# Fitting a nanobody to a DUF4258 protein

A surface that mixes hydrophobic side chains with lysines and arginines poses a chemical problem: covering its oily parts is favorable, but stripping water from nearby charges and backbone groups costs energy. The site considered here, a patch of strands and loops on a DUF4258 domain-containing protein from Candidatus Woykebacteria, is such a surface.

Target sequence: MLNYILREIIFRNHVSDKIDIFKELGWDISFNQIKNTVNNPDLTGKTKQNQPTAITFLNQKHILRVVYEIRNDIIEVITIHISRKGRYGT

Starting nanobody (VHH) sequence: QVQLVESGGGVVQTGDSLMLSCTVSGHISNDNEAGWFRQTPRKQREFVAAIRWRNNEEIYGNSVKGRFTVSRDNAKNMVYLRMNSLKPEDTAVYFCAVGRTVDGYAIEESDYDYWGQGTQVTVSS

This is the structural model for those sequences.
Amino acid sequence: MLNYILREIIFRNHVSDKIDIFKELGWDISFNQIKNTVNNPDLTGKTKQNQPTAITFLNQKHILRVVYEIRNDIIEVITIHISRKGRYGT
Amino acid sequence: QVQLVESGGGVVQTGDSLMLSCTVSGHISNDNEAGWFRQTPRKQREFVAAIRWRNNEEIYGNSVKGRFTVSRDNAKNMVYLRMNSLKPEDTAVYFCAVGRTVDGYAIEESDYDYWGQGTQVTVSS
């Protein structure tokens, strides 16, 4: 039964590109941080395409949002976003 | 100017389902987000769920994930909260709220401008 507590998490190639873009913008996001967000989110959600999302707070003003899907007990991370927490973005 | 009226609250048993409705008087545009909060006595309002008008994205608090669904009906100008697998911990006054966002996610009480009066949900053990 331990195998059902944590699913294997894989990443679409696009995710490494997003990490690099965010690093250029001053955000140090790791694959482990993304995995932790999926496994233990602060908030969850769904996109218009019914893809599950996981959200964690990065700081007082920003969140990390992870879009993923589940297939055959494997989680595939589709993309990530850094978004503003609160009603106004900058 | 937006006015909100919640309905559908009541007393139910653990494990039951309940659907709350929120009638919105006024226009909801793509730069709006509609949400649900809940409050027990002596606690701050807790974020439950929200739906973004721009892209129909749903957002849920961790305490309700997998059990609650937020939805909308544009023709009727309604927002809904379907609550499944209810627990005594879900007992609270539930508030419908509407706010405006630009690029951010409205997930805190201060992000919302318009509030309903609230509807009581009581879940018996």

All structures and binding outcomes here are computed, and none is measured in the lab. Numbering runs sequentially along each chain and follows no antibody scheme. Every mutation is in the binder and is made on the parent, the best design so far. The starting design has no reliably predicted placement on the target.

## 1. Ile59Ser

Would the Ile59Ser mutant be preferred over the parent for engaging the target? No, the parent is predicted to bind better. This CDR2 mutation trades a branched hydrocarbon for a small hydroxyl-bearing side chain. Neither design docks convincingly, so no particular contact can explain the decline.

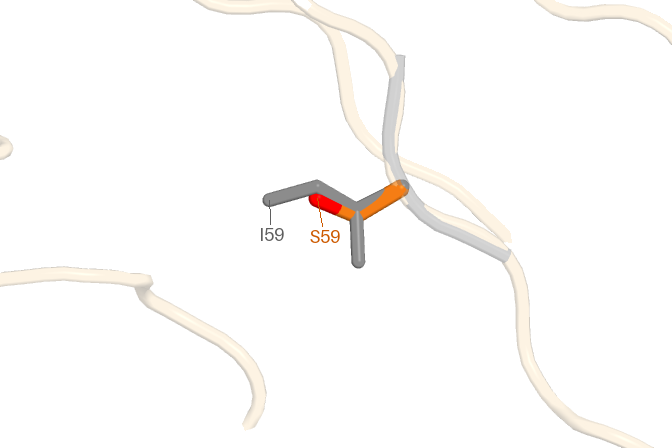
Ile59Ser, with the old binder laid onto the new pose and no target residue near enough to draw; close-ups show old side chains in gray, new ones in orange and target residues in blue. In every panel, a dashed line is a polar contact in that particular model; the text counts only contacts that most of the models share.

## 2. Glu58Asp

Is Glu58Asp likely to make the binder stickier toward the target? No, it is predicted to be less sticky. Aspartate keeps the negative charge at this CDR2 position but shortens its reach by one carbon. With both placements uncertain, it is unclear whether reach is the cause.

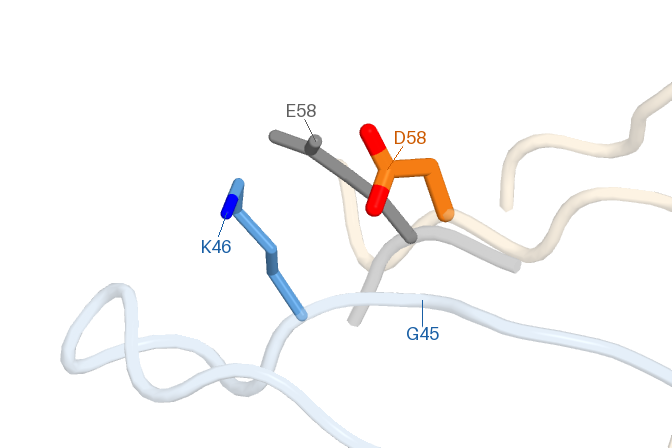
Glu58Asp with the target's Gly45 and Lys46.

## 3. Tyr105Gly

Is the Tyr105Gly mutant worth pursuing for binding? No, it is expected to bind worse. Glycine removes an aromatic ring from CDR3 and loosens the backbone. Either change could hurt, but there is no dependable pose before or after to tell them apart.

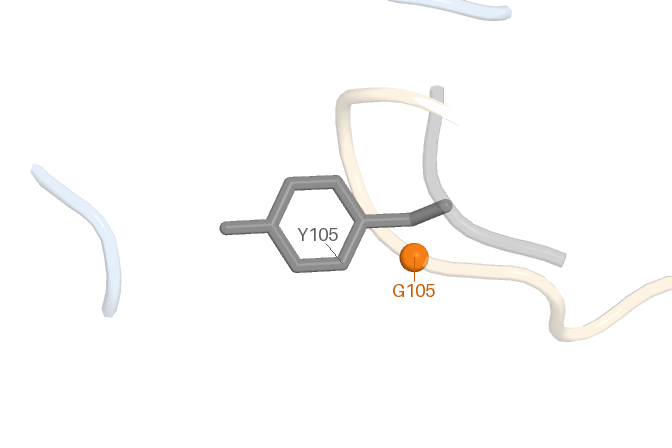
Tyr105Gly, with the old binder laid onto the new pose and no target residue near enough to draw.

## 4. Arg100Val and Tyr105Phe

What happens to affinity when Arg100Val and Tyr105Phe are introduced together? Predicted affinity falls. CDR3 loses a positive charge at position 100 and a hydroxyl at 105. The binder still finds no settled placement, and the loss cannot be assigned to either mutation.

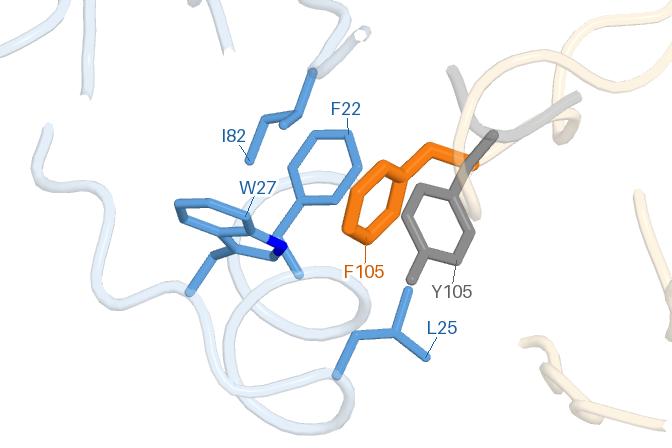
Tyr105Phe with the target's Phe22, Leu25, Trp27 and Ile82.

## 5. Asn56Asp

What is the expected binding outcome of Asn56Asp? Probably much improved binding, and this mutant becomes the parent. The binder now adopts a credible pose, in which Asp56 of CDR2 just grazes the target's Lys48.

So faint a contact hardly explains so large a gain. Replacing an amide with a carboxylate adds negative charge with almost no change of shape, so a reasonable inference is that longer-range attraction helps orient CDR2 toward this basic surface.

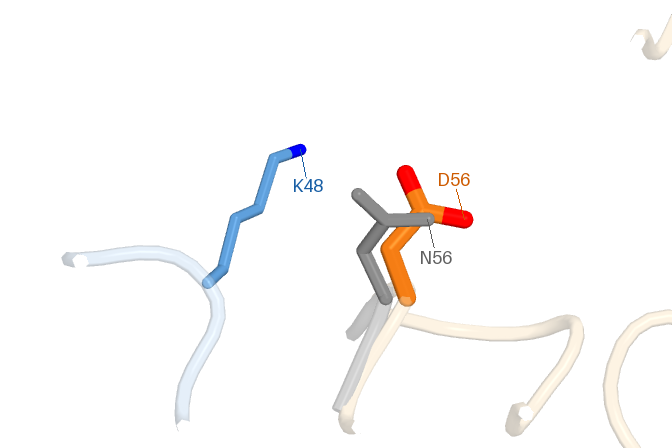
Asn56Asp with the target's Lys48.

## 6. Glu58Gln and Asp103Thr

Is the mutant with Glu58Gln and Asp103Thr an improvement or a regression? It is a large predicted regression. In the parent, Glu58 packs against the target's Lys46, forms a salt bridge with it and shares a backbone hydrogen bond with it. Asp103, in CDR3, has no consistent partner.

The mutant loses two negative charges and no longer docks reliably. The missing salt bridge is the natural suspect, although the pair does not isolate it.

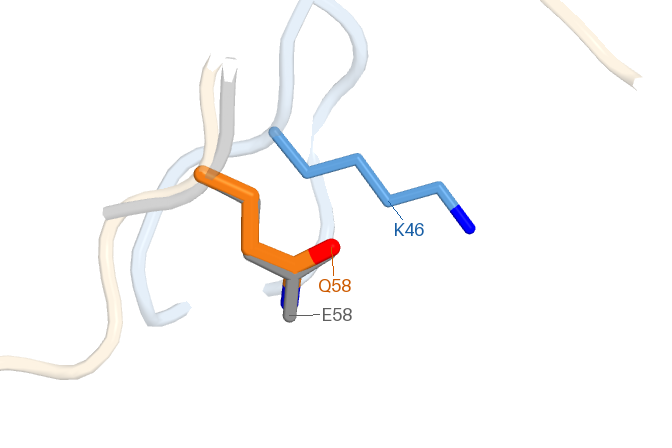
Glu58Gln with the target's Lys46.

## 7. Glu58Arg

Would the Glu58Arg mutant be favored over the parent? No, the parent is predicted to bind far better. Arginine puts a positive charge where glutamate pairs with the target's Lys46, and the pose dissolves. Backbone hydrogen bonding remains chemically possible, so charge reversal is the likely cause. The earlier aspartate result hints that length matters too, though it comes from a parent without a settled pose.

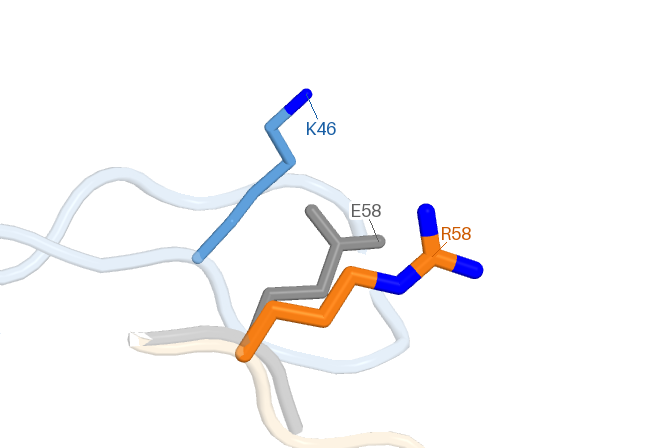
Glu58Arg with the target's Lys46, the mutant laid onto the earlier design's pose.

## 8. Thr101Ser

Is Thr101Ser likely to make the binder stickier? Yes, it is predicted to be stickier, and it is carried forward alongside Asp56. In CDR3, Thr101 only brushes the target's Gly86, and Ser101 only brushes Arg87.

The new packing appears further along the loop, where the binder's Glu108 settles against the target's Lys85 and its Asp111 against Arg87. Dropping a methyl group while keeping the hydroxyl may let CDR3 fit more closely.

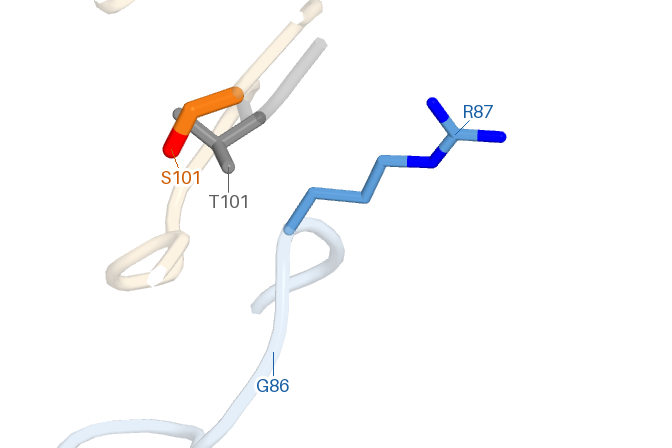
Thr101Ser with the target's Gly86 and Arg87.

## 9. Glu57Trp and Ile59Leu

Is the combination of Glu57Trp and Ile59Leu worth pursuing? No, it is expected to bind far worse. In the parent's CDR2, Glu57 forms a salt bridge with the target's Arg65, and Ile59 rests on the target's Leu43.

Tryptophan replaces the charge with a bulky ring, while leucine stays hydrophobic but moves the branch point. No trustworthy pose remains. The first change is chemically more drastic, but either could contribute.

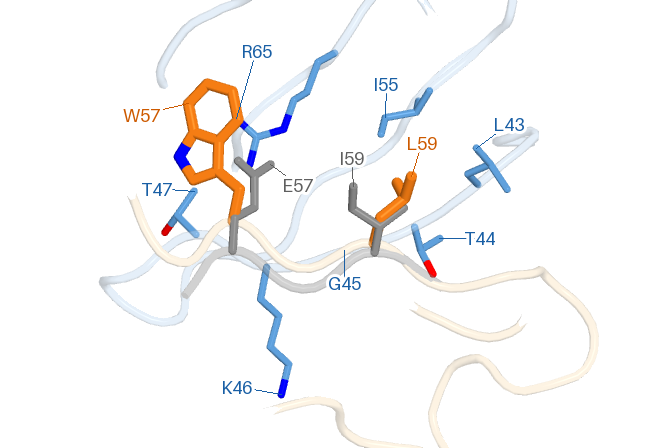
Glu57Trp and Ile59Leu with target residues including Leu43, Lys46, Ile55 and Arg65.

## 10. Val102Leu and Asp103Trp

How does affinity respond to Val102Leu with Asp103Trp? Predicted affinity holds about steady, so the parent stays. Val102 in CDR3 shares a backbone hydrogen bond with the target's Arg87, whereas Leu102 makes no lasting contact. Position 103 lies against the target's Gly89 as either aspartate or tryptophan.

This part of the loop seems tolerant, although opposing effects could be cancelling. If the charge at 103 is dispensable, Glu58Gln becomes the likelier cause of the loss in mutant 6.

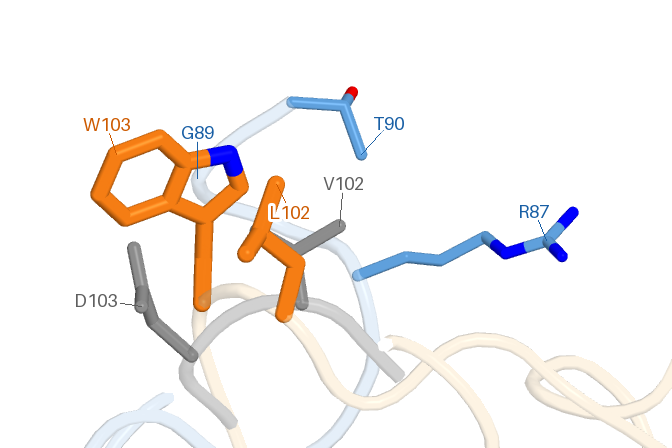
Val102Leu and Asp103Trp with the target's Arg87, Gly89 and Thr90.

## 11. Tyr105Asp

What binding outcome is expected from Tyr105Asp? Probably greatly diminished binding. The parent's Tyr105 packs against the target's Ile63, Arg65 and Ser83 and hydrogen-bonds to Arg65, while its backbone pairs with those of Arg84 and Gly86. With aspartate, the binder loses its defined placement.

An acid near arginine might look attractive, but it cannot replace the ring's broad surface. Glycine and, in a double mutant, phenylalanine also fare worse here before a pose exists, consistent with ring and hydroxyl both being useful.

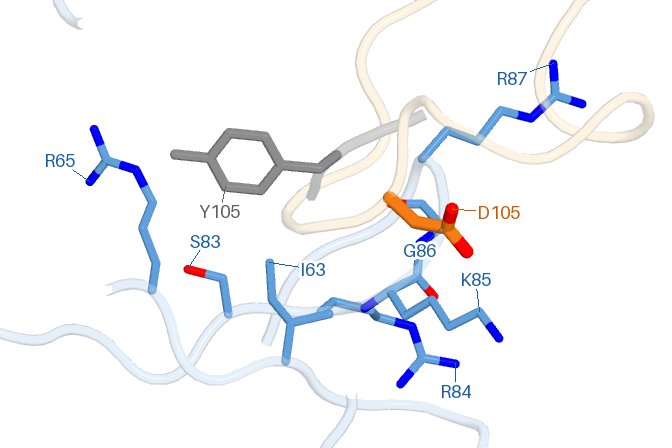
Tyr105Asp with the target's Ile63, Arg65 and Ser83 through Arg87, the mutant laid onto the earlier design's pose.

## 12. Ile107Leu

For binding, is Ile107Leu a step forward or back? The prediction is a step back. Ile107 in CDR3 nestles against the target's Leu43, Phe57 and Lys85. Leucine keeps Leu43 but exchanges the other two for Ile63, and the binder's Asp111 stops packing against the target's Arg87. The two side chains are isomers, so shape probably decides the fit to this hydrophobic patch.

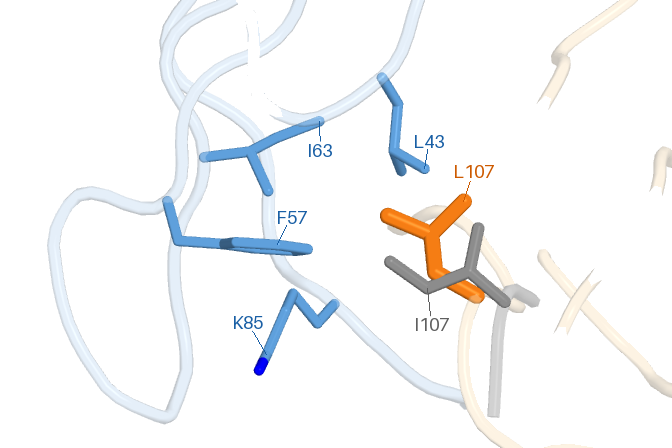
Ile107Leu with the target's Leu43, Phe57, Ile63 and Lys85.

## 13. Ser101Trp

Would the Ser101Trp mutant be preferred for engaging the target? No, the parent is modelled as the better binder. Despite its size, tryptophan only skims the target's Arg87, as serine does, and the binder's Asp111 loses its packing against the target's Gly86. Since serine outperforms both threonine and tryptophan, extra bulk here probably disturbs how CDR3 sits.

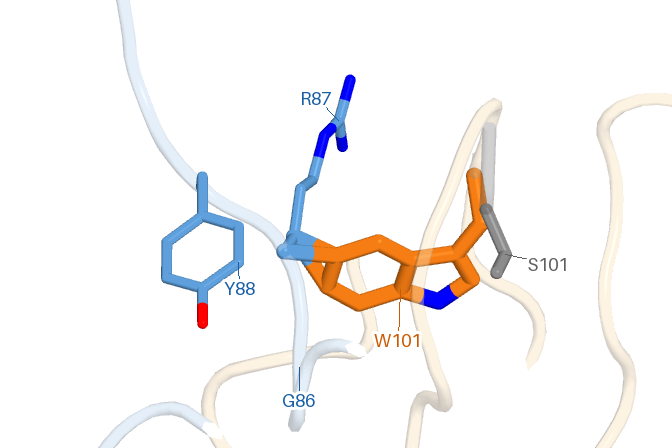
Ser101Trp with the target's Gly86, Arg87 and Tyr88.

## 14. Glu57Phe

Is Glu57Phe likely to tighten the binder's grip? No, the predicted grip is far weaker. Phenylalanine cannot make the salt bridge that Glu57 forms with the target's Arg65, and the docking becomes unreliable. Aromatic rings can stack on arginine, but that appears to be no substitute here. With Ile59 untouched, this result suggests that Glu57Trp alone could account for the loss in mutant 9.

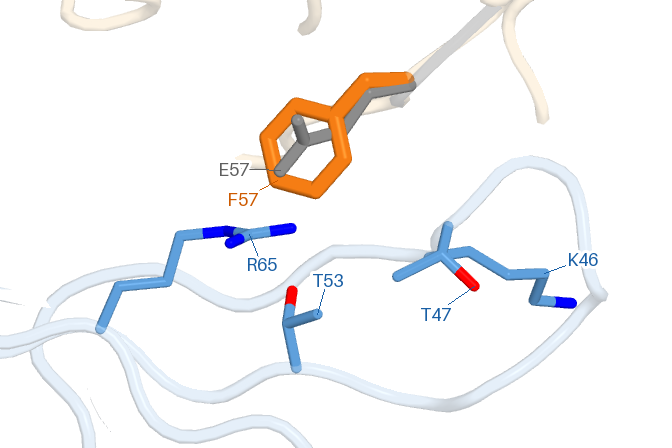
Glu57Phe with the target's Lys46, Thr47, Thr53 and Arg65, the mutant laid onto the earlier design's pose.

## 15. Glu108Ile

Is the Glu108Ile mutant worth taking further? No, it is predicted to bind worse. Glu108 in CDR3 both lies against the target's Lys85 and forms a salt bridge with it. Isoleucine keeps no stable contact, and the binder's Asp111 again loses its packing against the target's Arg87. The charge pair probably helps secure this end of the loop.

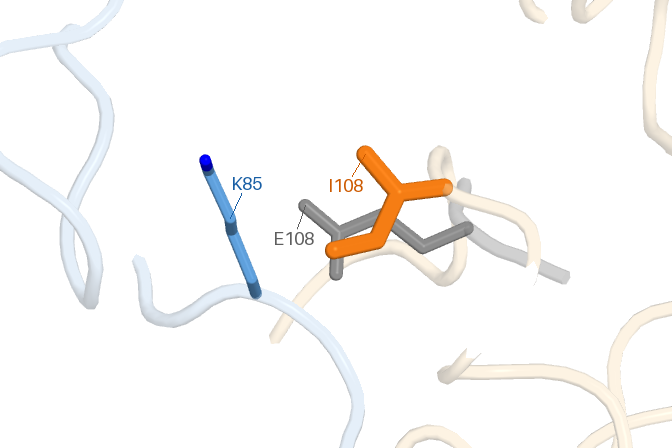
Glu108Ile with the target's Lys85.

## 16. Asp31Val and Gly99Ala

What happens to affinity with Asp31Val and Gly99Ala? Predicted affinity rises, and both mutations are kept. Neither position 31 in CDR1 nor position 99 in CDR3 touches the target consistently, before or after. The binder even loses the packing of Glu108 against the target's Lys85 and of Asp111 against Arg87, so those contacts are not required for a good result.

The contacts do not explain the gain. Alanine might stiffen CDR3, or valine might alter how the loops sit together, but neither mutation is tested alone.

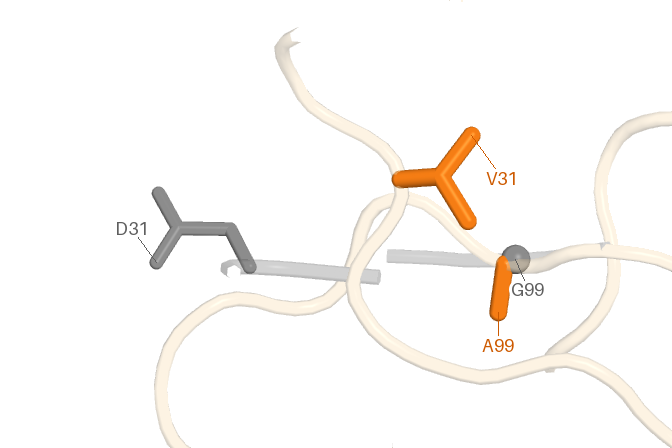
Asp31Val and Gly99Ala, with the old binder laid onto the new pose and no target residue near enough to draw.

## What the target asks of a binder

The best design carries Asp31Val, Asn56Asp, Gly99Ala and Thr101Ser. It is predicted to bind far better than the starting nanobody, with moderate confidence in the modelled interface.

Final sequence: QVQLVESGGGVVQTGDSLMLSCTVSGHISNVNEAGWFRQTPRKQREFVAAIRWRNDEEIYGNSVKGRFTVSRDNAKNMVYLRMNSLKPEDTAVYFCAVARSVDGYAIEESDYDYWGQGTQVTVSS

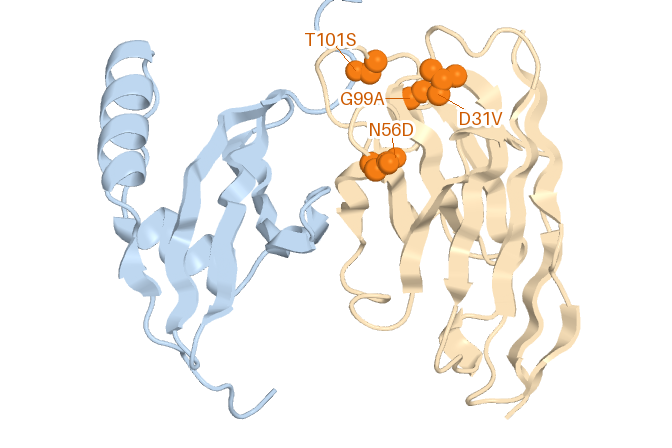
The final complex, with the target in pale blue, the binder in pale orange and side chains that differ from the start as orange spheres.

The predictions favor acids facing the target's basic residues. The binder's Glu57 forms a salt bridge with Arg65, Glu108 with Lys85, and the untested Asp113 with Arg87. Asp56 brings a large predicted gain despite little direct contact. Glu58 is also favored, although in the final model it holds the target's Lys46 through packing and a backbone hydrogen bond, without the earlier salt bridge.

They also favor well-shaped hydrophobic and aromatic side chains. The binder's Phe47, Ile59 and Ile107 gather around the target's Leu43, while Tyr105 combines ring packing with hydrogen bonds. Position 101 does best small, and its serine ends up hydrogen-bonded to the backbone of the target's Gly86. The framework contributes as well, with the binder's Tyr60 and Lys65 meeting the target's Thr44, and Asn62 bonding to the backbone of the target's Pro41 and Asp42.

The predictions argue against aromatic rings at binder position 57, a positive charge at 58, bulk at 101, replacing tyrosine at 105, leucine at 107 and giving up the acid at 108. Negative charge appears to help where it faces a basic partner without displacing a well-packed side chain.